Tuning a nanobody against a DUF952 protein

The target is a DUF952 domain-containing protein from Actinomycetota, possibly one domain of a longer chain. The site spans a strand, the proline-rich loop after it, and nearby helix and loop residues.

The target sequence: MIWHIALKTDWVEAQASRDYRISTRGMTLDEVGYIHCSTTEQIEGVARRFYSDVSELLLLEIDPDLVDADIIEEPPAPGVKELFPHIYGPLPIAAVRSVRQWTKSETGWQLPDQGPENATALSEPFSA

The starting nanobody: EVQLVESGGGLVQAGGSLRLFCAASGFTGSFDRESWLRQAPGKRREWVALIFSDGSTYYADSVKDRFTISRDNAKNTVSLQMNSLKPEDTAIYFCARPDETRRPGGFFGYAYWGQGTQVTVSS

Here is the predicted structure of the unmutated complex.
């Protein structure tokens, strides 16, 4: 399983088009060429680094077997040795297994003890 | 017209070596990075190695210490030296680059891919 940190507005907009096309906040698939994703262990670090000024996020749980595009684990920037999963194409809504609400705590971005699967589920993805 | 062309693939016995070359032409922006990726039959394409404009290099764990990526800036050629080859290294090898002309300073995905060169490692 791989995860994507999403803004609620971007996820709501993706429901109409039936695919999701945001890489990170404010940057689209067409602009950067991939959708930036995270492993379970990377979620908190990404949120702290890039979403410190927001208080609510969504966690998209992605089934990689339902993604037709290449998924490439690679360095995300110069000087960064850690590999991140990148989806080189649109993310079909049907590949999103669950959508979970994540609210920033008083101490910052922290996941529930058992990981992102224990974050509060919002709703089921669109049915095809 | 922007083009990447791989060469140097072939058949080699396990423990052997090959050197792959990626020739780039038609690029007008500043060099950002170039990667080698590979795809074995029935598997997803996977990242192998990367060289950035500052000369820094990165490798997948499966090839670390066996493969070396390097760039000849004067010839605009990137090469991949592959040593101690194993049967699991058998794949089509691709080089890839982002579009370097549109958003300077950004980190963009690969927009240009070569057609690939076959590497076959026999046991």
């Amino acid at each position: 399983m791989i995860w994507h940190i999403a803004l609620k507005t971007d996820w709501v907009e993706a429901q109409a088009s039936r695919d999701y096309r945001i890489s990170t906040r404010g940057m689209t698939l067409d602009e950067v060429g991939y959708i930036h994703c995270s492993t379970t262990e990377q979620i908190e670090g990404v949120a702290r680094r890039f979403y410190s000024d927001v208080s609510e996020l969504l966690l998209l749980e992605i089934d990689p077997d339902l993604v037709d595009a290449d998924i490439i684990e690679e360095p995300p920037a110069p000087g960064v040795k850690e590999l991140f999963p990148h989806i080189y194409g649109p993310l079909p809504i049907a590949a999103v297994r669950s959508v979970r609400q994540w609210t920033k705590s008083e101490t910052g971005w922290q996941l529930p003890d058992q990981g992102p699967e224990n974050a509060t589920a919002l709703s089921e993805p669109f049915s095809a | 017209e922007v083009q990447l062309v791989e060469s140097g693939g072939g058949l080699v016995q396990a423990g052997g070596s090959l050197r792959l070359f990626c020739a780039a032409s038609g690029f007008t922006g500043s060099f950002d990075r170039e990667s080698w990726l590979r795809q074995a039959p029935g598997k997803r394409r996977e990242w192998v190695a990367l060289i950035f404009s500052d000369g820094s290099t990165y490798y997948a764990d499966s090839v670390k210490d066996r493969f070396t990526i390097s760039r000849d800036n004067a010839k605009n050629t990137v090469s991949l030296q592959m040593n101690s080859l194993k049967p699991e290294d058998t794949a089509i090898y691709f080089c890839a680059r982002p579009d370097e002309t549109r958003r300077p300073g950004g980190f963009f995905g690969y927009a240009y891919w070569g057609q690939g060169t076959q590497v076959t490692v026999s046991s």

Every structure and binding effect here is a computed prediction, not a measurement. Numbering runs sequentially along each chain rather than by an antibody scheme, and residues belong to the binder unless marked as the target's. Each variant is built on the baseline, the best design so far, and compared with it.

Does F108L+G109W improve affinity? In CDR3, F108 rests against target E31 and V32, and G109 shares a backbone-to-backbone hydrogen bond with target V32. No, predicted affinity drops sharply, and no reliable binding pose emerges. Tryptophan may crowd the close backbone approach that glycine allows, though leucine could also contribute.

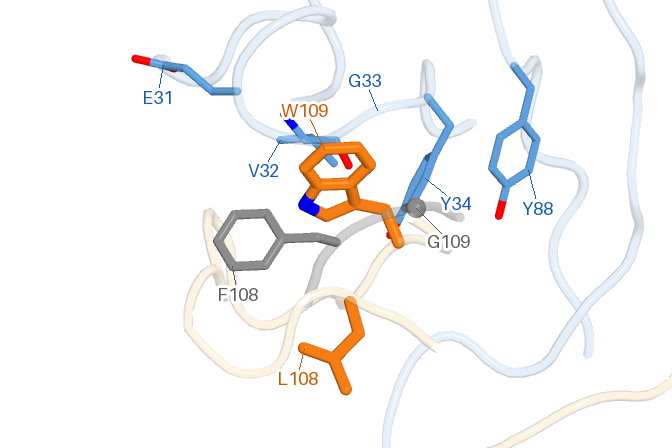
G109W and F108L near target E31, V32 and Y34, with old side chains gray, new ones orange and target residues blue. These views use one predicted model apiece and draw its polar contacts as dashes; only those that persist from model to model count as bonds in the text.

Does Y58N+R103S+G109M favor or disfavor binding? Y58 in CDR2 lies against target P75, G79 and K81 and hydrogen-bonds to that glycine's backbone. R103 in CDR3 has no stable contact, and G109 bonds to target V32. The variant strongly disfavors predicted binding and cannot be placed with confidence. Losing G109 is again a suspect.

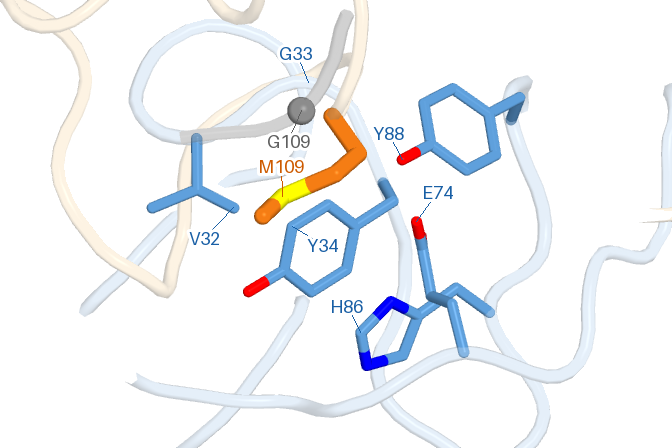
G109M overlaid on the baseline pose, near target V32, Y34 and Y88.

Does Y58T+F108P leave binding unchanged? It removes the tyrosine on the target's proline-rich loop and the phenylalanine on target E31 and V32. No, predicted binding goes up, and this becomes the baseline. T58 only grazes target P75 and K81, as P108 does target V32 and Y34. Elsewhere in CDR3, P104 now meets target E31 and the Y110 backbone bonds to target Y88, while framework R44 loses its bond to the target V67 backbone. Proline may stiffen CDR3 in a useful shape, but neither substitution is tested alone.

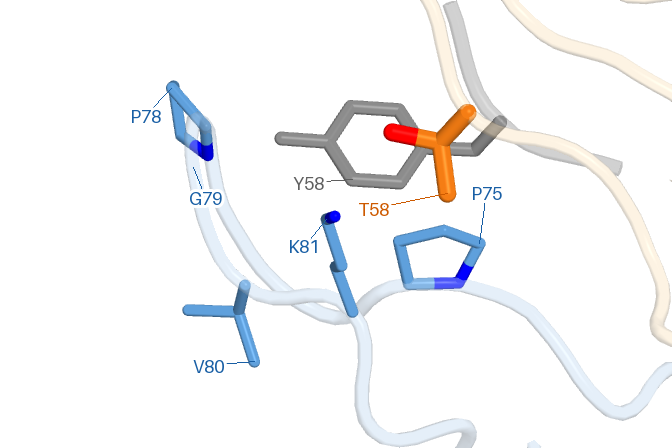
Y58T beside target P75, G79 and K81.

Does P104S+F107P make a better binder? P104 touches target E31, while F107 covers target P76, A77 and P78 and bonds through its backbone to target Y34. No, the prediction is a worse one. S104 shifts to target V32, and P107 keeps the hydrogen bond but misses target P78. The larger aromatic ring probably suits this proline-rich surface better.

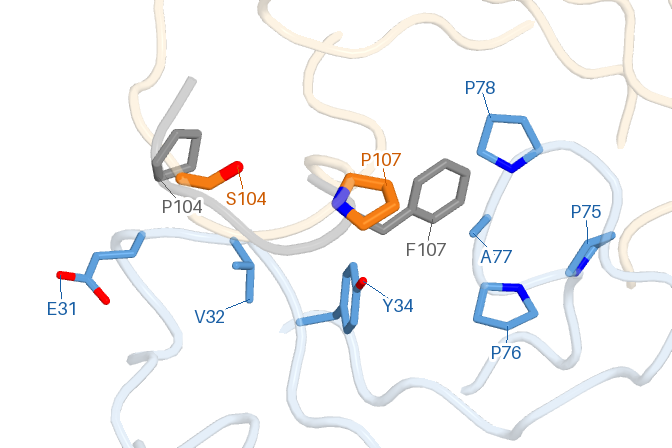
F107P and P104S near target E31, V32 and P76 to P78.

Can E100R+P108F raise affinity? E100 in CDR3 has no lasting contact, and P108 brushes target V32 and Y34. No, computed affinity falls steeply. F108 makes the same faint contacts, but P104 leaves target E31, and F107 loses both target P78 and its bond to target Y34. This fits a shaping role for proline, although the charge reversal at position 100 could also matter.

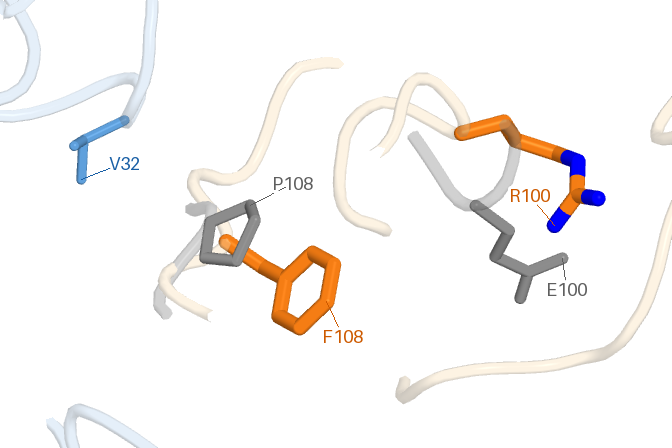
P108F and E100R with target V32.

Does D32Y+T58Y help or hinder binding? D32 in CDR1 has no consistent target partner, and T58 skims target P75 and K81. It does neither appreciably in the prediction, so the baseline stays. Y32 just reaches target P78, Y58 regains target K81 and the bond to target G79, and P104 adds target V32. The Y110 backbone loses its bond to target Y88, so gains and losses may cancel.

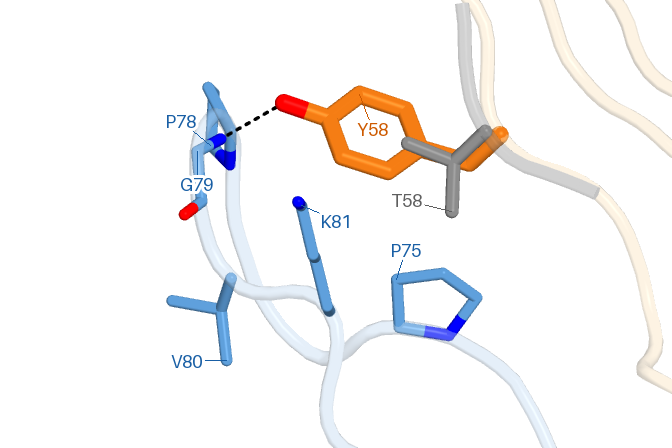
T58Y beside target P75, G79 and K81.

Is binding unchanged by F107M+Y110R? F107 lies along target P76 to P78, while Y110 contacts and hydrogen-bonds to target E74 and Y88. No, predicted binding goes far down, with no dependable pose. Arginine might seem a match for glutamate, but flexible side chains probably replace these flat rings poorly.

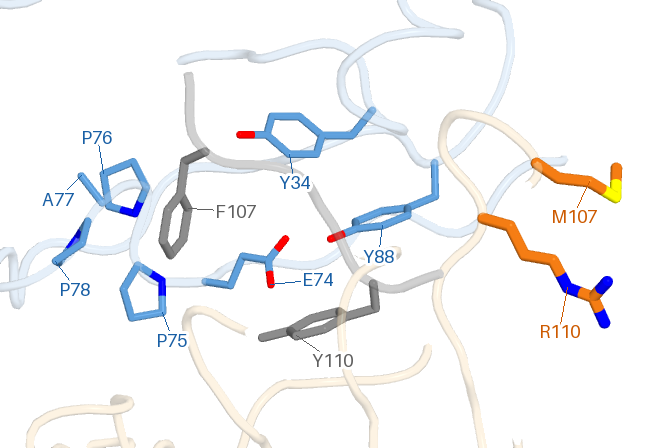
F107M and Y110R overlaid on the baseline pose, near target Y34, E74, P76 and Y88.

Does F107I+Y110L give a better binder? The same rings, on target P76 to P78 and on target E74 and Y88, give way to branched hydrophobic side chains. No, it is predicted to be much worse, and no convincing complex forms. Hydrophobicity alone seems insufficient at one or both positions.

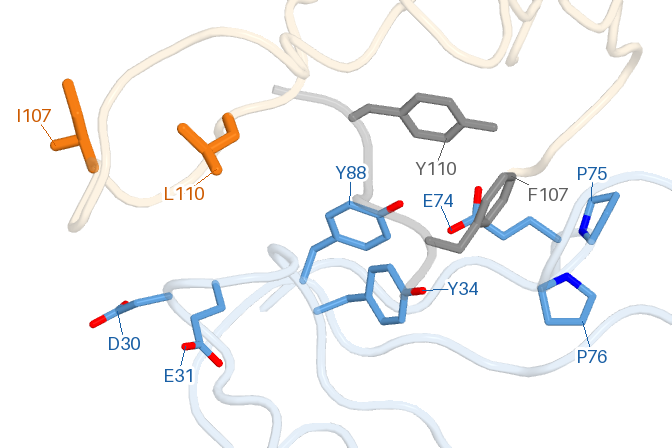
F107I and Y110L overlaid on the baseline pose, near target Y34, E74 and Y88.

Does affinity improve with P108L+G109V? P108 lightly touches target V32 and Y34, and G109 pairs with the target V32 backbone. No, modeled affinity drops heavily, leaving the pose uncertain. Valine may obstruct the backbone pairing, while leucine gives up proline's rigidity.

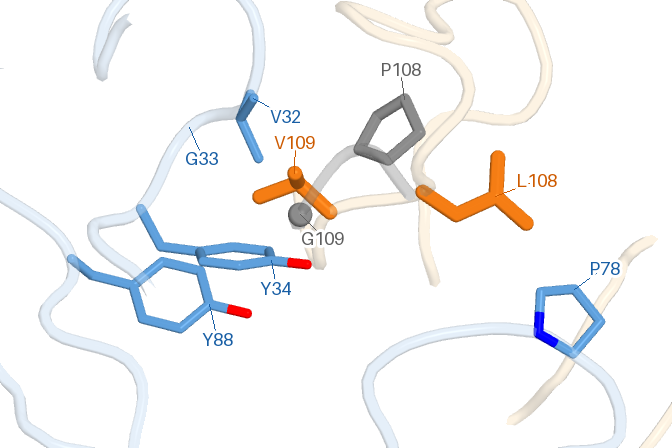
G109V and P108L near target V32, G33 and Y34.

Is G109S+Y110F favorable or unfavorable? G109 bonds to target V32, and Y110 to target E74 and Y88. It is predicted to be highly unfavorable, with no trustworthy pose. Both changes are small: perhaps even serine does not fit at 109, or the tyrosine hydroxyl is needed for target E74.

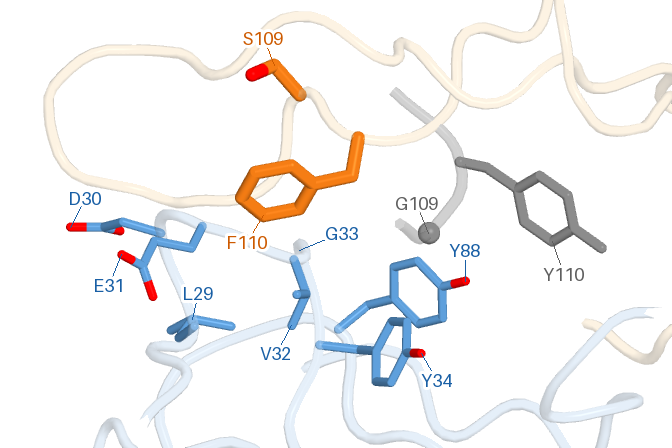
Y110F and G109S overlaid on the baseline pose, near target V32, Y34 and Y88.

Does binding hold steady with P104H+G106A+F107N? P104 meets target E31, G106 grazes target M27, and F107 covers target P76 to P78. No, predicted binding goes down. H104 keeps target E31 and A106 meets target V32. N107 retains the backbone bond to target Y34 but, like proline before it, misses target P78, again suggesting that the aromatic ring's reach matters.

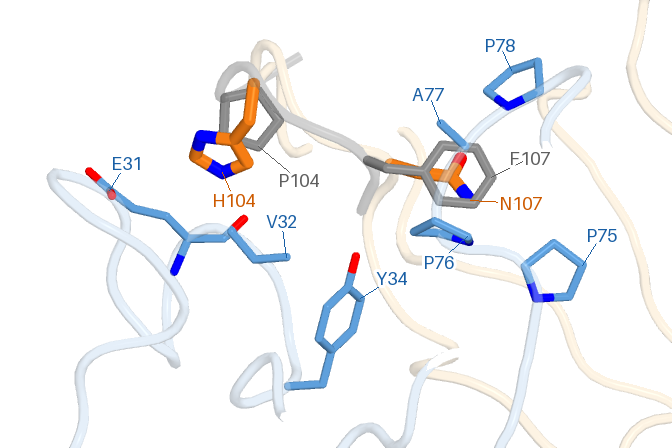
F107N and P104H near target E31, Y34 and P76 to P78.

Is L50E+R102G+F107I a better binder? L50 in CDR2 brushes target P75, R102 in CDR3 bonds to the backbone of target D30 and E31, and F107 sits on the proline-rich loop. No, it is computed to be far worse and has no settled pose. A charge beside a nonpolar proline, lost hydrogen bonds and the missing ring are all plausible causes.

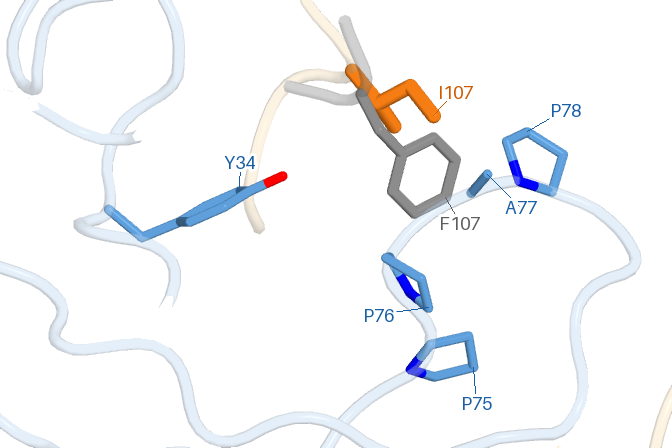
F107I beside target Y34 and P75 to P78.

Does F52Y+T58A+P104H improve affinity? F52 in CDR2 rests on target P78, T58 skims target P75 and K81, and P104 touches target E31. Yes, predicted affinity improves, and all three substitutions join the baseline. Y52 and H104 keep their predecessors' partners, while A58 has no persistent contact. The contacts do not explain the gain or say which substitution supplies it.

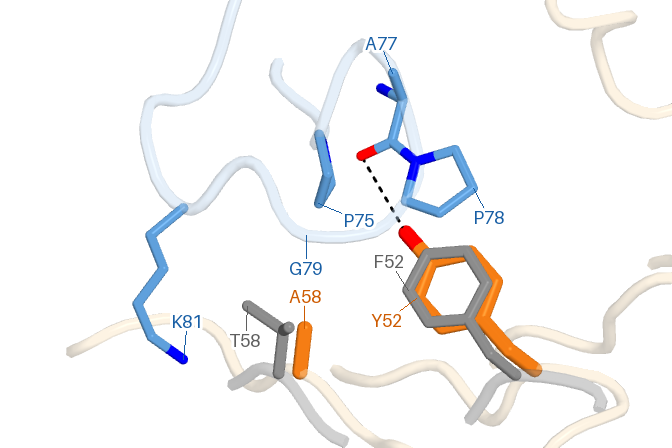
F52Y and T58A near target P75, P78 and K81.

Does H104F+G109R+Y110E favor or disfavor binding? H104 touches target E31, G109 bonds to target V32, and Y110 bonds to target E74 and Y88. It greatly disfavors modeled binding, and the complex is uncertain. Arginine may crowd the backbone pairing, and the new glutamate may repel target E74.

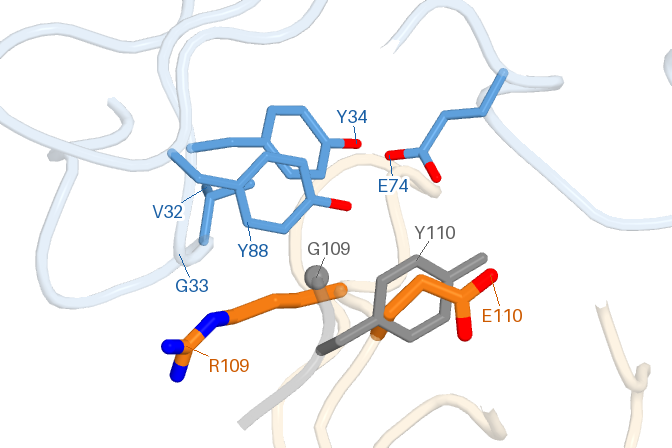
G109R and Y110E near target V32, E74 and Y88.

Does D32G+H104V+Y110F leave binding as it is? D32 has no regular contact, H104 rests on target E31, and Y110 engages target E74 and Y88. No, predicted binding falls a long way, without a credible pose. G109 is intact this time, which adds suspicion to the missing hydroxyl, though the other substitutions could share the blame.

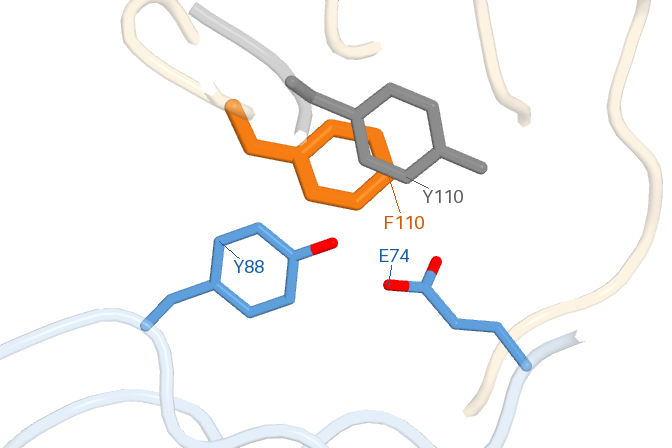
Y110F beside target E74 and Y88.

The best design is the starting nanobody with F52Y+T58A, where that threonine came from the earlier Y58T, plus P104H and F108P: in sum, F52Y+Y58A+P104H+F108P. It is predicted to bind far better than the start, with moderate confidence in its interface.

Its sequence: EVQLVESGGGLVQAGGSLRLFCAASGFTGSFDRESWLRQAPGKRREWVALIYSDGSTAYADSVKDRFTISRDNAKNTVSLQMNSLKPEDTAIYFCARPDETRRHGGFPGYAYWGQGTQVTVSS

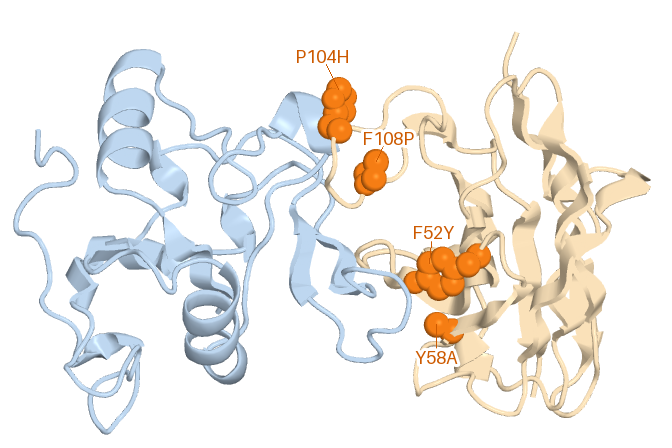
The final complex, with the target pale blue, the binder pale orange and side chains that differ from the start as orange spheres.

What does this target want? The predictions favor a CDR3 with phenylalanine at 107 across target P76 to P78, proline at 108, glycine at 109 against the target V32 backbone, and tyrosine at 110 bonding to target E74 and Y88. Around that core, the favored design puts H104 on target E31, L50 and Y52 on the target's loop prolines, and a small residue at 58. The framework contacts are untested: L37 and W113 on target I72, W47 on target E74, P75 and L83, and R44 on target P64 and I71.

The predictions argue against adding a side chain at 109, giving up the aromatic ring at 107, or replacing the tyrosine at 110, even with phenylalanine. Every variant that does so fares worse, though each also carries other substitutions.